Scientist: A cysteine, flanked along its helix by a glutamate and histidines, marks our site on the DUF6894 domain-containing protein from Microvirga.

The target is: MPRYVFNASSGICFAQEFEIHHFANLETACHEAHRVAKRFRAYLPRNLRQETLMVEIVEEAGQESAILRLEAPF

The starting binder, a nanobody, is: DVQLVESGGGLVQPGGSLRLSCAASGDIRFILIMGWYRQAPGKQRELVATISSDGDIDYADSVKGRFTISRDNAKNTVYLQMNSLRPEDTAVYYCNALAYTSSGYLDDYWGQGTLVTVSS

Here is the predicted structure of the unmutated complex.
């Protein structure tokens, strides 16, 4: 199964290759993106958890990618 | 771009039923999640139900057992069957879709809303 790299960021915080998972296709990988975002937010210091998150989903060997933006709660 | 069109809202008596529909069209590669949100006057918008393309469903506690969400992936359409309606269900109901487009983004898209009024 193809490898998908999940890059995560929030404000000034950026984690390249935050998680790596295997999925059949991009749509299946995107279903995991919300969970990756939650794990990244929990990894952040508490004062940085209110920022907008970005998760980039990249098929490592292919040409497909997706970007998920999750707005911060108020 | 993606457009969502809701239908099925209206006035109904307590204990009645309504079925909402929402069809998505436009630049769509796939829709990851479709759902319904509602907003009553003076209140914040709240989640009602979501359904993912792989069939995962989530409901707000206040509607469990009364509302049923379903999805027709071939038509990019989501439905909300609302039974045993109560006055507190009165709100504008908004369709939502998390869609992947040719832009390369997974973005949220929203409908214009459809009013549901539950009153005797």
């Amino acid at each position: 199964m193809p490898r998908y790299v999940f890059n995560a960021s929030s404000g000034i915080c950026f984690a390249q290759e935050f998680e790596i998972h295997h999925f059949a296709n991009l749509e299946t990988a995107c279903h995991e993106a919300h969970r990756v975002a939650k794990r990244f937010r929990a990894y952040l210091p508490r004062n940085l958890r209110q920022e907008t998150l970005m998760v980039e989903i990249v098929e490592e060997a292919g040409q497909e990618s997706a970007i998920l933006r999750l707005e911060a709660p108020f | 771009d993606v457009q969502l069109v809701e239908s099925g809202g209206g006035l109904v008596q307590p204990g009645g039923s309504l079925r909402l529909s929402c069809a998505a069209s436009g630049d769509i590669r796939f829709i990851l999640i479709m759902g319904w949100y509602r907003q009553a006057p003076g209140k914040q918008r709240e989640l009602v139900a979501t359904i993912s393309s792989d069939g995962d469903i989530d409901y707000a506690d206040s509607v469990k057992g009364r509302f049923t969400i379903s999805r027709d992936n071939a038509k990019n359409t989501v439905y909300l069957q609302m039974n045993s309606l109560r006055p507190e269900d009165t709100a504008v109901y908004y369709c939502n879709a998390l869609a992947y487009t040719s832009s390369g983004y997974l973005d949220d898209y929203w409908g214009q809303g459809t009013l549901v009024t539950v009153s005797s």

Numbering is sequential along each chain, with no antibody scheme. Swaps are always in the binder, and the residues they touch are the target's.

Colleague: All structures and binding effects here are computed, not measured.

Scientist: Phe30 rests on Leu26, Glu27 and Cys30, Ile33 grazes His34, and Asp107 forms a salt bridge with Arg69. What would you expect from Phe30Tyr, Ile33Ala and Asp107Asn?

Colleague: Expect much weaker binding, with no reliable pose. Losing the charge that pairs with Arg69 may contribute, though the swaps can't be separated.

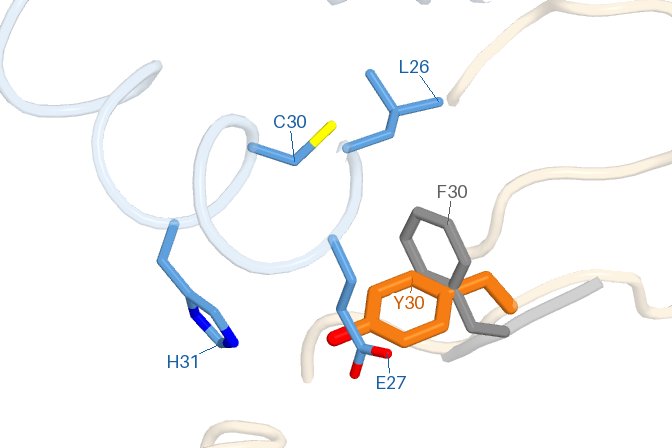
Phe30Tyr is overlaid on the parent's pose near Leu26, Glu27, Cys30 and His31, with the old side chain gray, the new orange and the target blue. The close-ups each come from a single predicted structure, whose polar contacts are dashed; the discussion ignores those that don't recur across predictions.

Scientist: Ser52 brushes His31, and Ser53 hydrogen-bonds to Glu27 and His31. Do Ser52Gly and Ser53Gly make the binder stickier?

Colleague: No, it is predicted to be about equally sticky, so the parent sequence stays. Both glycines only skim His31, suggesting that Ser53's hydrogen bonds add little net benefit.

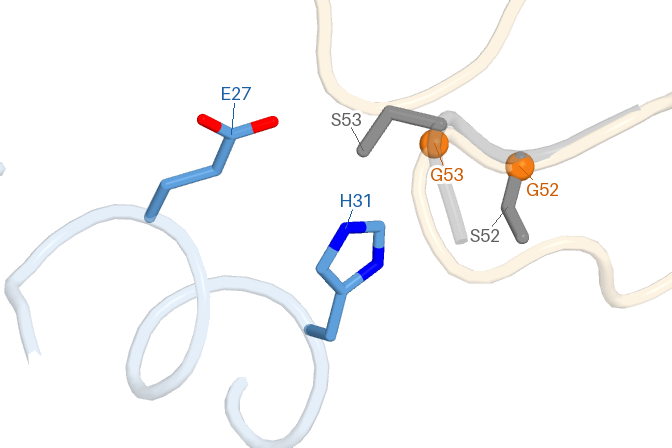
Ser53Gly and Ser52Gly appear beside target Glu27 and His31.

Scientist: Gly104 pairs backbone to backbone with Ile67, while Ser53 bonds to the helix and Asp107 to Arg69. Ser53Phe, Gly104Trp and Asp107Gln: keep or toss?

Colleague: Toss; predicted binding worsens greatly, and the binder's placement is uncertain. Large rings may not fit where small residues sat, and glutamine cannot form the salt bridge.

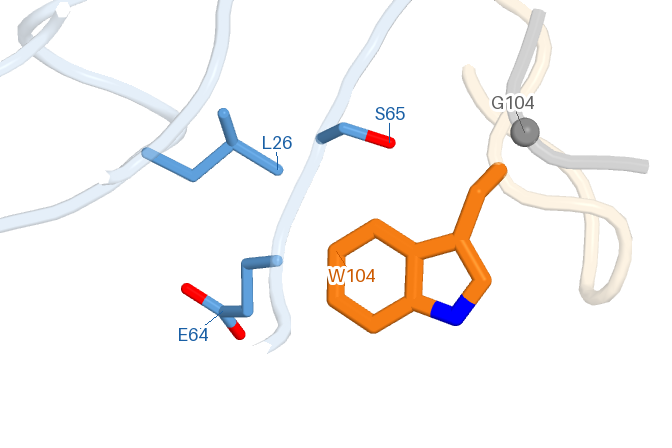
Gly104Trp is overlaid on the parent's pose near target Leu26, Glu64 and Ser65.

Scientist: Ile31 grazes Glu27. Tyr100 lies against Leu26 and Ala66 and hydrogen-bonds to Ser65's backbone. True or false: Ile31Met with Tyr100Ile binds about as well as the parent sequence?

Colleague: False; modelled binding is far worse. Isoleucine branches close to the backbone and might distort the loop, but there is no dependable pose to confirm that.

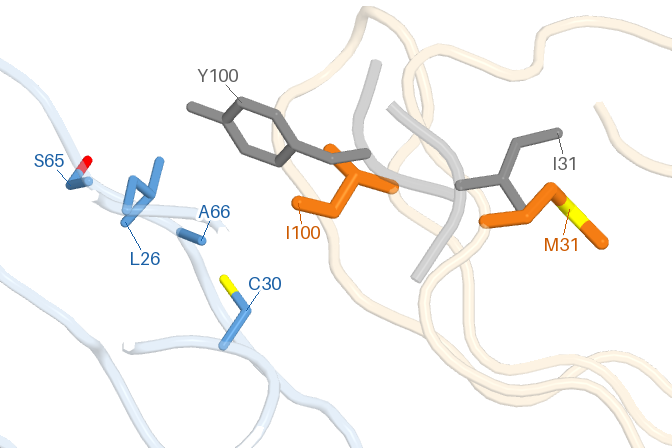
Tyr100Ile and Ile31Met appear with target Leu26, Cys30, Ser65 and Ala66.

Scientist: Leu106 nestles against Cys30 and Leu68 and pairs with Ile67's backbone. What would you expect from Leu106Tyr, plus Tyr100Phe at the Leu26 and Ala66 contact?

Colleague: Expect much weaker binding, with no settled arrangement. Tyrosine may be too bulky between helix and strand, while phenylalanine removes a hydroxyl at position 100.

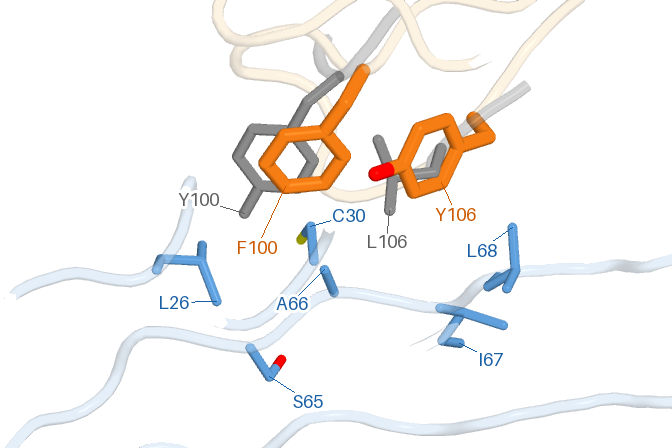
Leu106Tyr and Tyr100Phe appear with target Leu26, Cys30 and Ser65 through Leu68.

Scientist: Asp54 leans on His31, beside Ser53's bonds to Glu27 and His31. Do Ser53Ala and Asp54Ser make it stickier?

Colleague: No, less sticky in the prediction. Ala53 only brushes those partners, Ser54 has no steady contact, and binder Tyr105 loses its packing against Arg69. Since glycine is tolerated at 53, the lost contact at 54 may matter more than the hydrogen bonds.

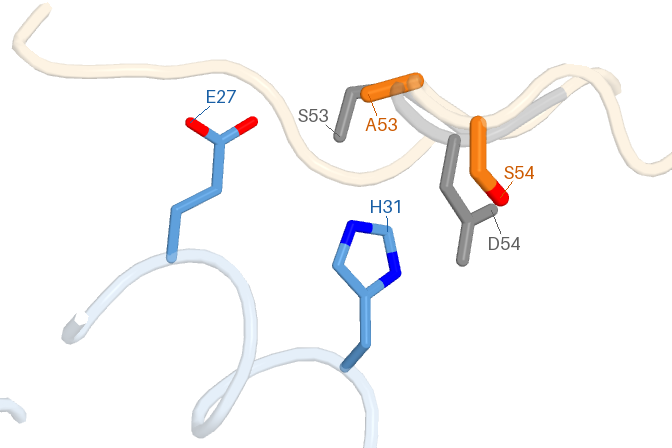
Ser53Ala and Asp54Ser appear beside target Glu27 and His31.

Scientist: Phe30 covers Leu26, Glu27 and Cys30, Ser52 skims His31, and Leu106 meets Cys30 and Leu68. Phe30Trp, Ser52Gln and Leu106Phe: keep or toss?

Colleague: Toss; computed binding falls sharply, without a trustworthy pose. Every swap adds bulk, so crowding against the helix is plausible.

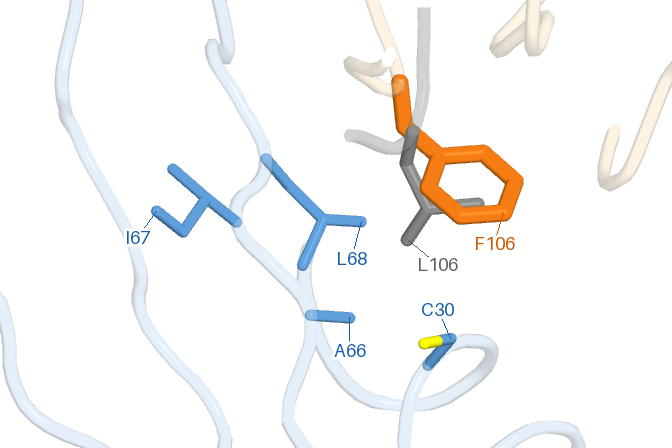
Leu106Phe appears with target Cys30, Ala66, Ile67 and Leu68.

Scientist: This trial makes Ser52Lys beside His31, and Tyr100Asn where the ring meets Leu26 and Ala66. Binding stays about equal: true or false?

Colleague: False; it is predicted to be far worse, with no clear docking. Asparagine may be too small and polar for that greasy patch, though lysine could also be responsible.

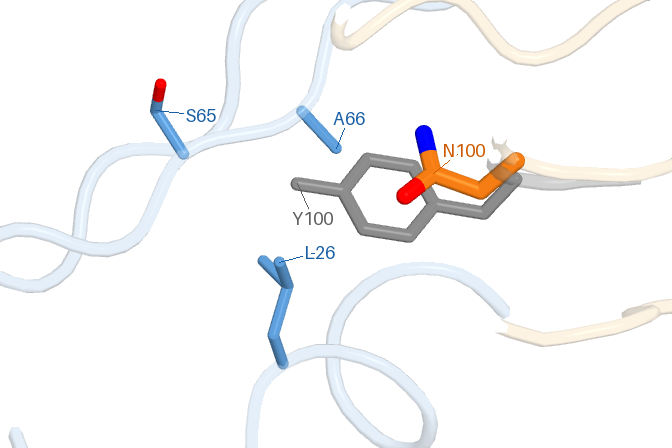
Tyr100Asn appears with target Leu26, Ser65 and Ala66.

Scientist: Leu32 sits on Cys30 and His31, while Leu98 just reaches His34 and Leu68. What would you expect from Leu32Tyr and Leu98Trp?

Colleague: Expect much weaker binding. No convincing pose emerges, perhaps because the aromatic rings overfill the space beside the helix.

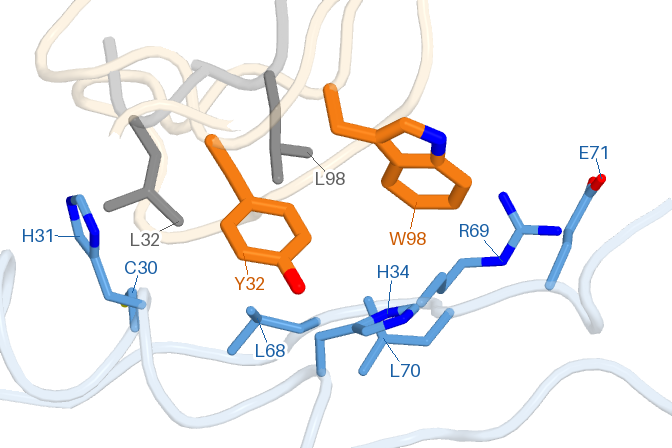
Leu32Tyr and Leu98Trp appear with target Cys30, His31, His34 and Leu68 through Glu71.

Scientist: Ile33 lightly touches His34, and Ser53 bonds to Glu27 and His31. Do Ile33Asn and Ser53Tyr make it stickier?

Colleague: No, far less sticky as modelled, and the pose is unresolved. Position 53 may lack room for a ring, or position 33 may need a nonpolar side chain.

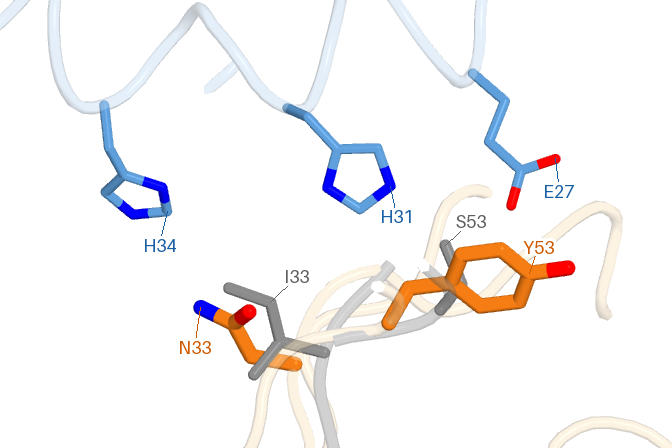
Ser53Tyr and Ile33Asn appear with target Glu27, His31 and His34.

Scientist: Tyr100 covers Leu26 and Ala66, Gly104 pairs with Ile67, and Leu106 contacts Cys30 and Leu68. Tyr100Ser, Gly104Ser and Leu106Ser: keep or toss?

Colleague: Toss; predicted binding worsens greatly, with no credible placement. Serine can still make backbone bonds, so lost hydrophobic packing seems the likelier cause.

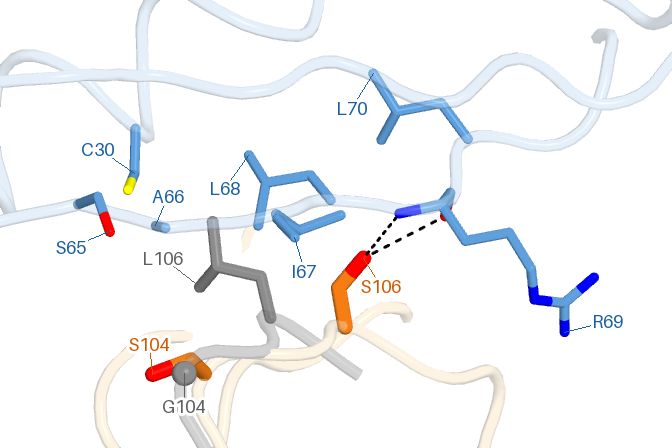
Leu106Ser and Gly104Ser appear with target Cys30 and Ser65 through Leu70.

Scientist: Asp54 touches His31, Leu98 grazes His34 and Leu68, and Tyr100 engages Leu26, Ser65 and Ala66. True or false: Asp54Tyr, Leu98Met and Tyr100Leu leave binding about equal?

Colleague: False; predicted binding improves, and this becomes the parent sequence. Tyr54 hydrogen-bonds to Thr28 and lies against it and His31. Met98 settles onto His34 and Leu68, while Leu100 keeps only Ala66. Binder Leu32 and Ile33 gain packing against His34, and framework Tyr37 against target Phe74. A broad ring and a flexible methionine may cover the helix better, outweighing the contacts lost at 100, but no single swap can take the credit.

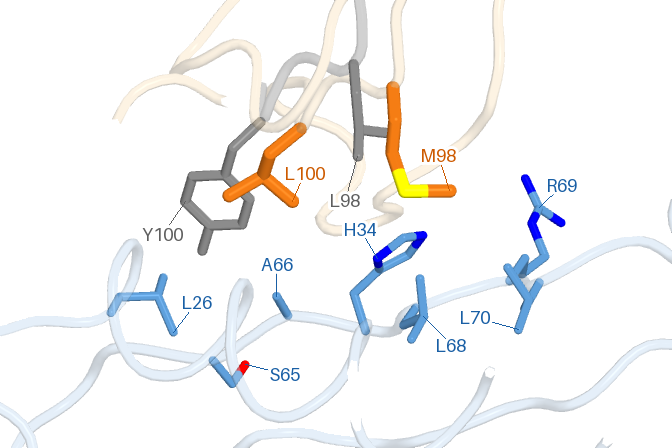
Tyr100Leu and Leu98Met appear with target Leu26, His34, Ser65, Ala66 and Leu68 through Leu70.

Scientist: Leu106, still against Cys30 and Leu68, now pairs with the backbones of Ile67 and Arg69. Ser53 bonds to Glu27 and His31, and Asp107 to Arg69. What would you expect from Ser53Asn, Leu106Ile and Asp107Gly?

Colleague: Expect much weaker binding. Asn53 keeps the hydrogen bonds, and Ile106 adds Ala66 but loses the backbone bond to Arg69. Gly107 holds nothing steadily, and binder Leu32, Ile33 and Tyr37 lose their recent gains. A looser hold on Arg69 may unsettle the wider interface.

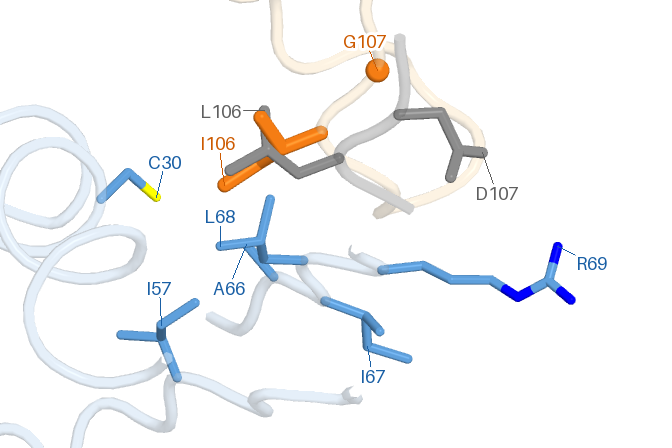
Leu106Ile and Asp107Gly appear with target Cys30, Ile57 and Ala66 through Arg69.

Scientist: Leu32 spans Cys30, His31 and His34, Ile33 meets His34, and Tyr54 holds Thr28 and His31. Do Leu32Arg, Ile33Thr and Tyr54Thr make it stickier?

Colleague: No, far less sticky by prediction. The pose shifts, none of the new residues makes steady contact, and binder Tyr37 and Arg45 leave target Phe74. This helix face probably prefers nonpolar or aromatic cover to charged or short polar groups.

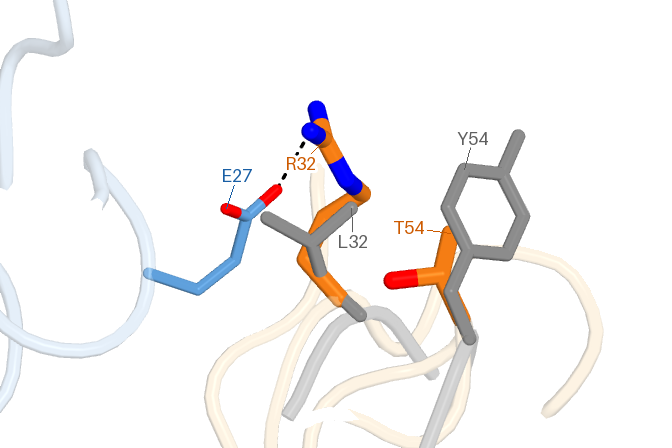
Leu32Arg and Tyr54Thr appear with target Glu27, the parent overlaid on the variant's pose.

Scientist: Arg29 forms a salt bridge with Glu64, Ile33 rests on His34, and Asp108 has no stable partner. Arg29Ser, Ile33Ala and Asp108Ala: keep or toss?

Colleague: Toss; computed binding drops steeply, leaving no reliable pose. Removing both the charge pair and the cover over His34 could explain it.

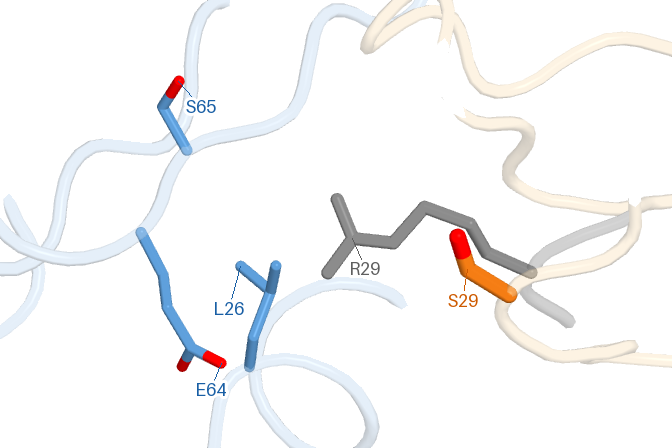
Arg29Ser appears with target Leu26, Glu64 and Ser65.

Scientist: Leu32 contacts Cys30, His31 and His34, and Tyr105 lies across Ile67 and Arg69. True or false: Leu32Ile with Tyr105Trp binds about as well as the parent sequence?

Colleague: False; it is predicted to bind better, and both swaps carry forward. Ile32 keeps the same partners, while Trp105 adds Met54. The larger ring plausibly buries more strand surface, although this trial doesn't isolate it.

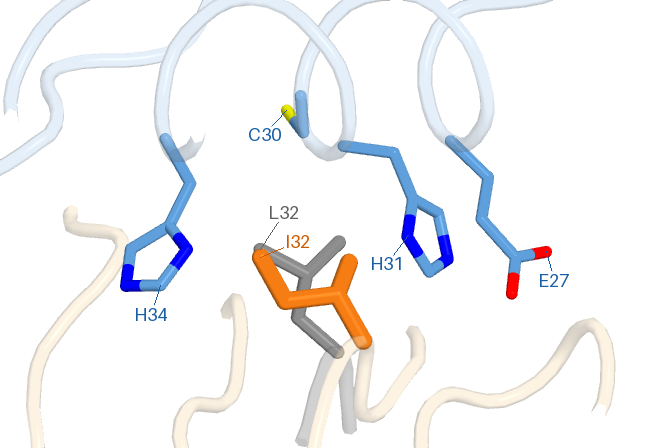
Leu32Ile appears with target Glu27, Cys30, His31 and His34.

Scientist: Leu100 touches Ala66, and Leu106 sits against Cys30 and Leu68 while pairing with the strand. What would you expect from Leu100Tyr and Leu106Gln?

Colleague: Expect much weaker binding, with no dependable pose. The starting binder accommodates Tyr100, so suspicion falls more on polar glutamine in a hydrophobic spot.

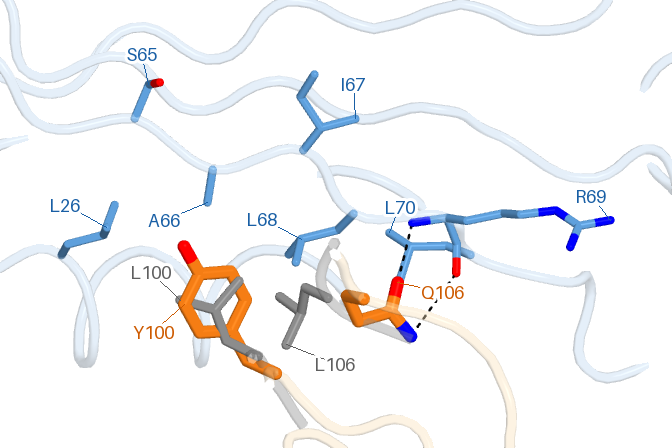
Leu106Gln and Leu100Tyr appear with target Leu26 and Ser65 through Leu70.

Scientist: Which design is best overall?

Colleague: The one carrying Leu32Ile, Asp54Tyr, Leu98Met, Tyr100Leu and Tyr105Trp. Its predicted binding is far better than the start's, with moderate confidence in the interface.

Its sequence is: DVQLVESGGGLVQPGGSLRLSCAASGDIRFIIIMGWYRQAPGKQRELVATISSYGDIDYADSVKGRFTISRDNAKNTVYLQMNSLRPEDTAVYYCNAMALTSSGWLDDYWGQGTLVTVSS

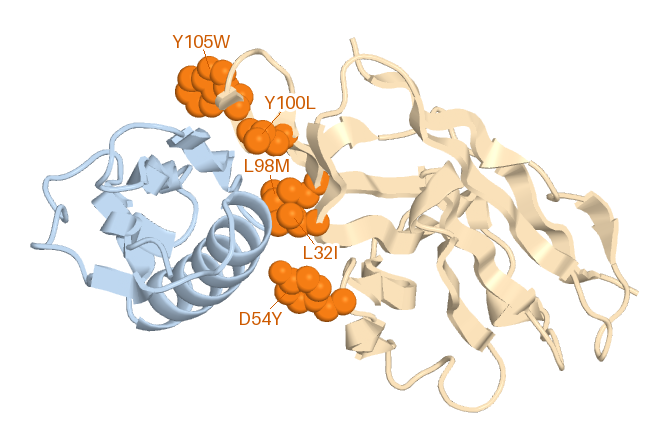
The whole final complex shows the target in pale blue, the binder in pale orange and side chains that differ from the start as orange spheres.

Scientist: So what does this target want from a binder?

Colleague: The predictions favor snug, largely hydrophobic cover of its helix: binder Phe30 and Ile32 around Cys30, Ile33 and Met98 at His34, and Tyr54 at Thr28 and His31, with a small residue at 53.

Along the target's strands, they favor backbone pairing through binder Gly104 and Leu106, leucine at 100 against Ala66, and a broad aromatic at 105. Binder Arg29 and Asp107 supply charges opposite Glu64 and Arg69, while framework Tyr37, Arg45 and Trp110 gather around target Phe74.

They disfavor replacing Leu106, removing those charges, putting rings at 32, 53 or 98, and making the nonpolar contact positions small or polar. Because the swaps always come in groups, each of these preferences remains an inference.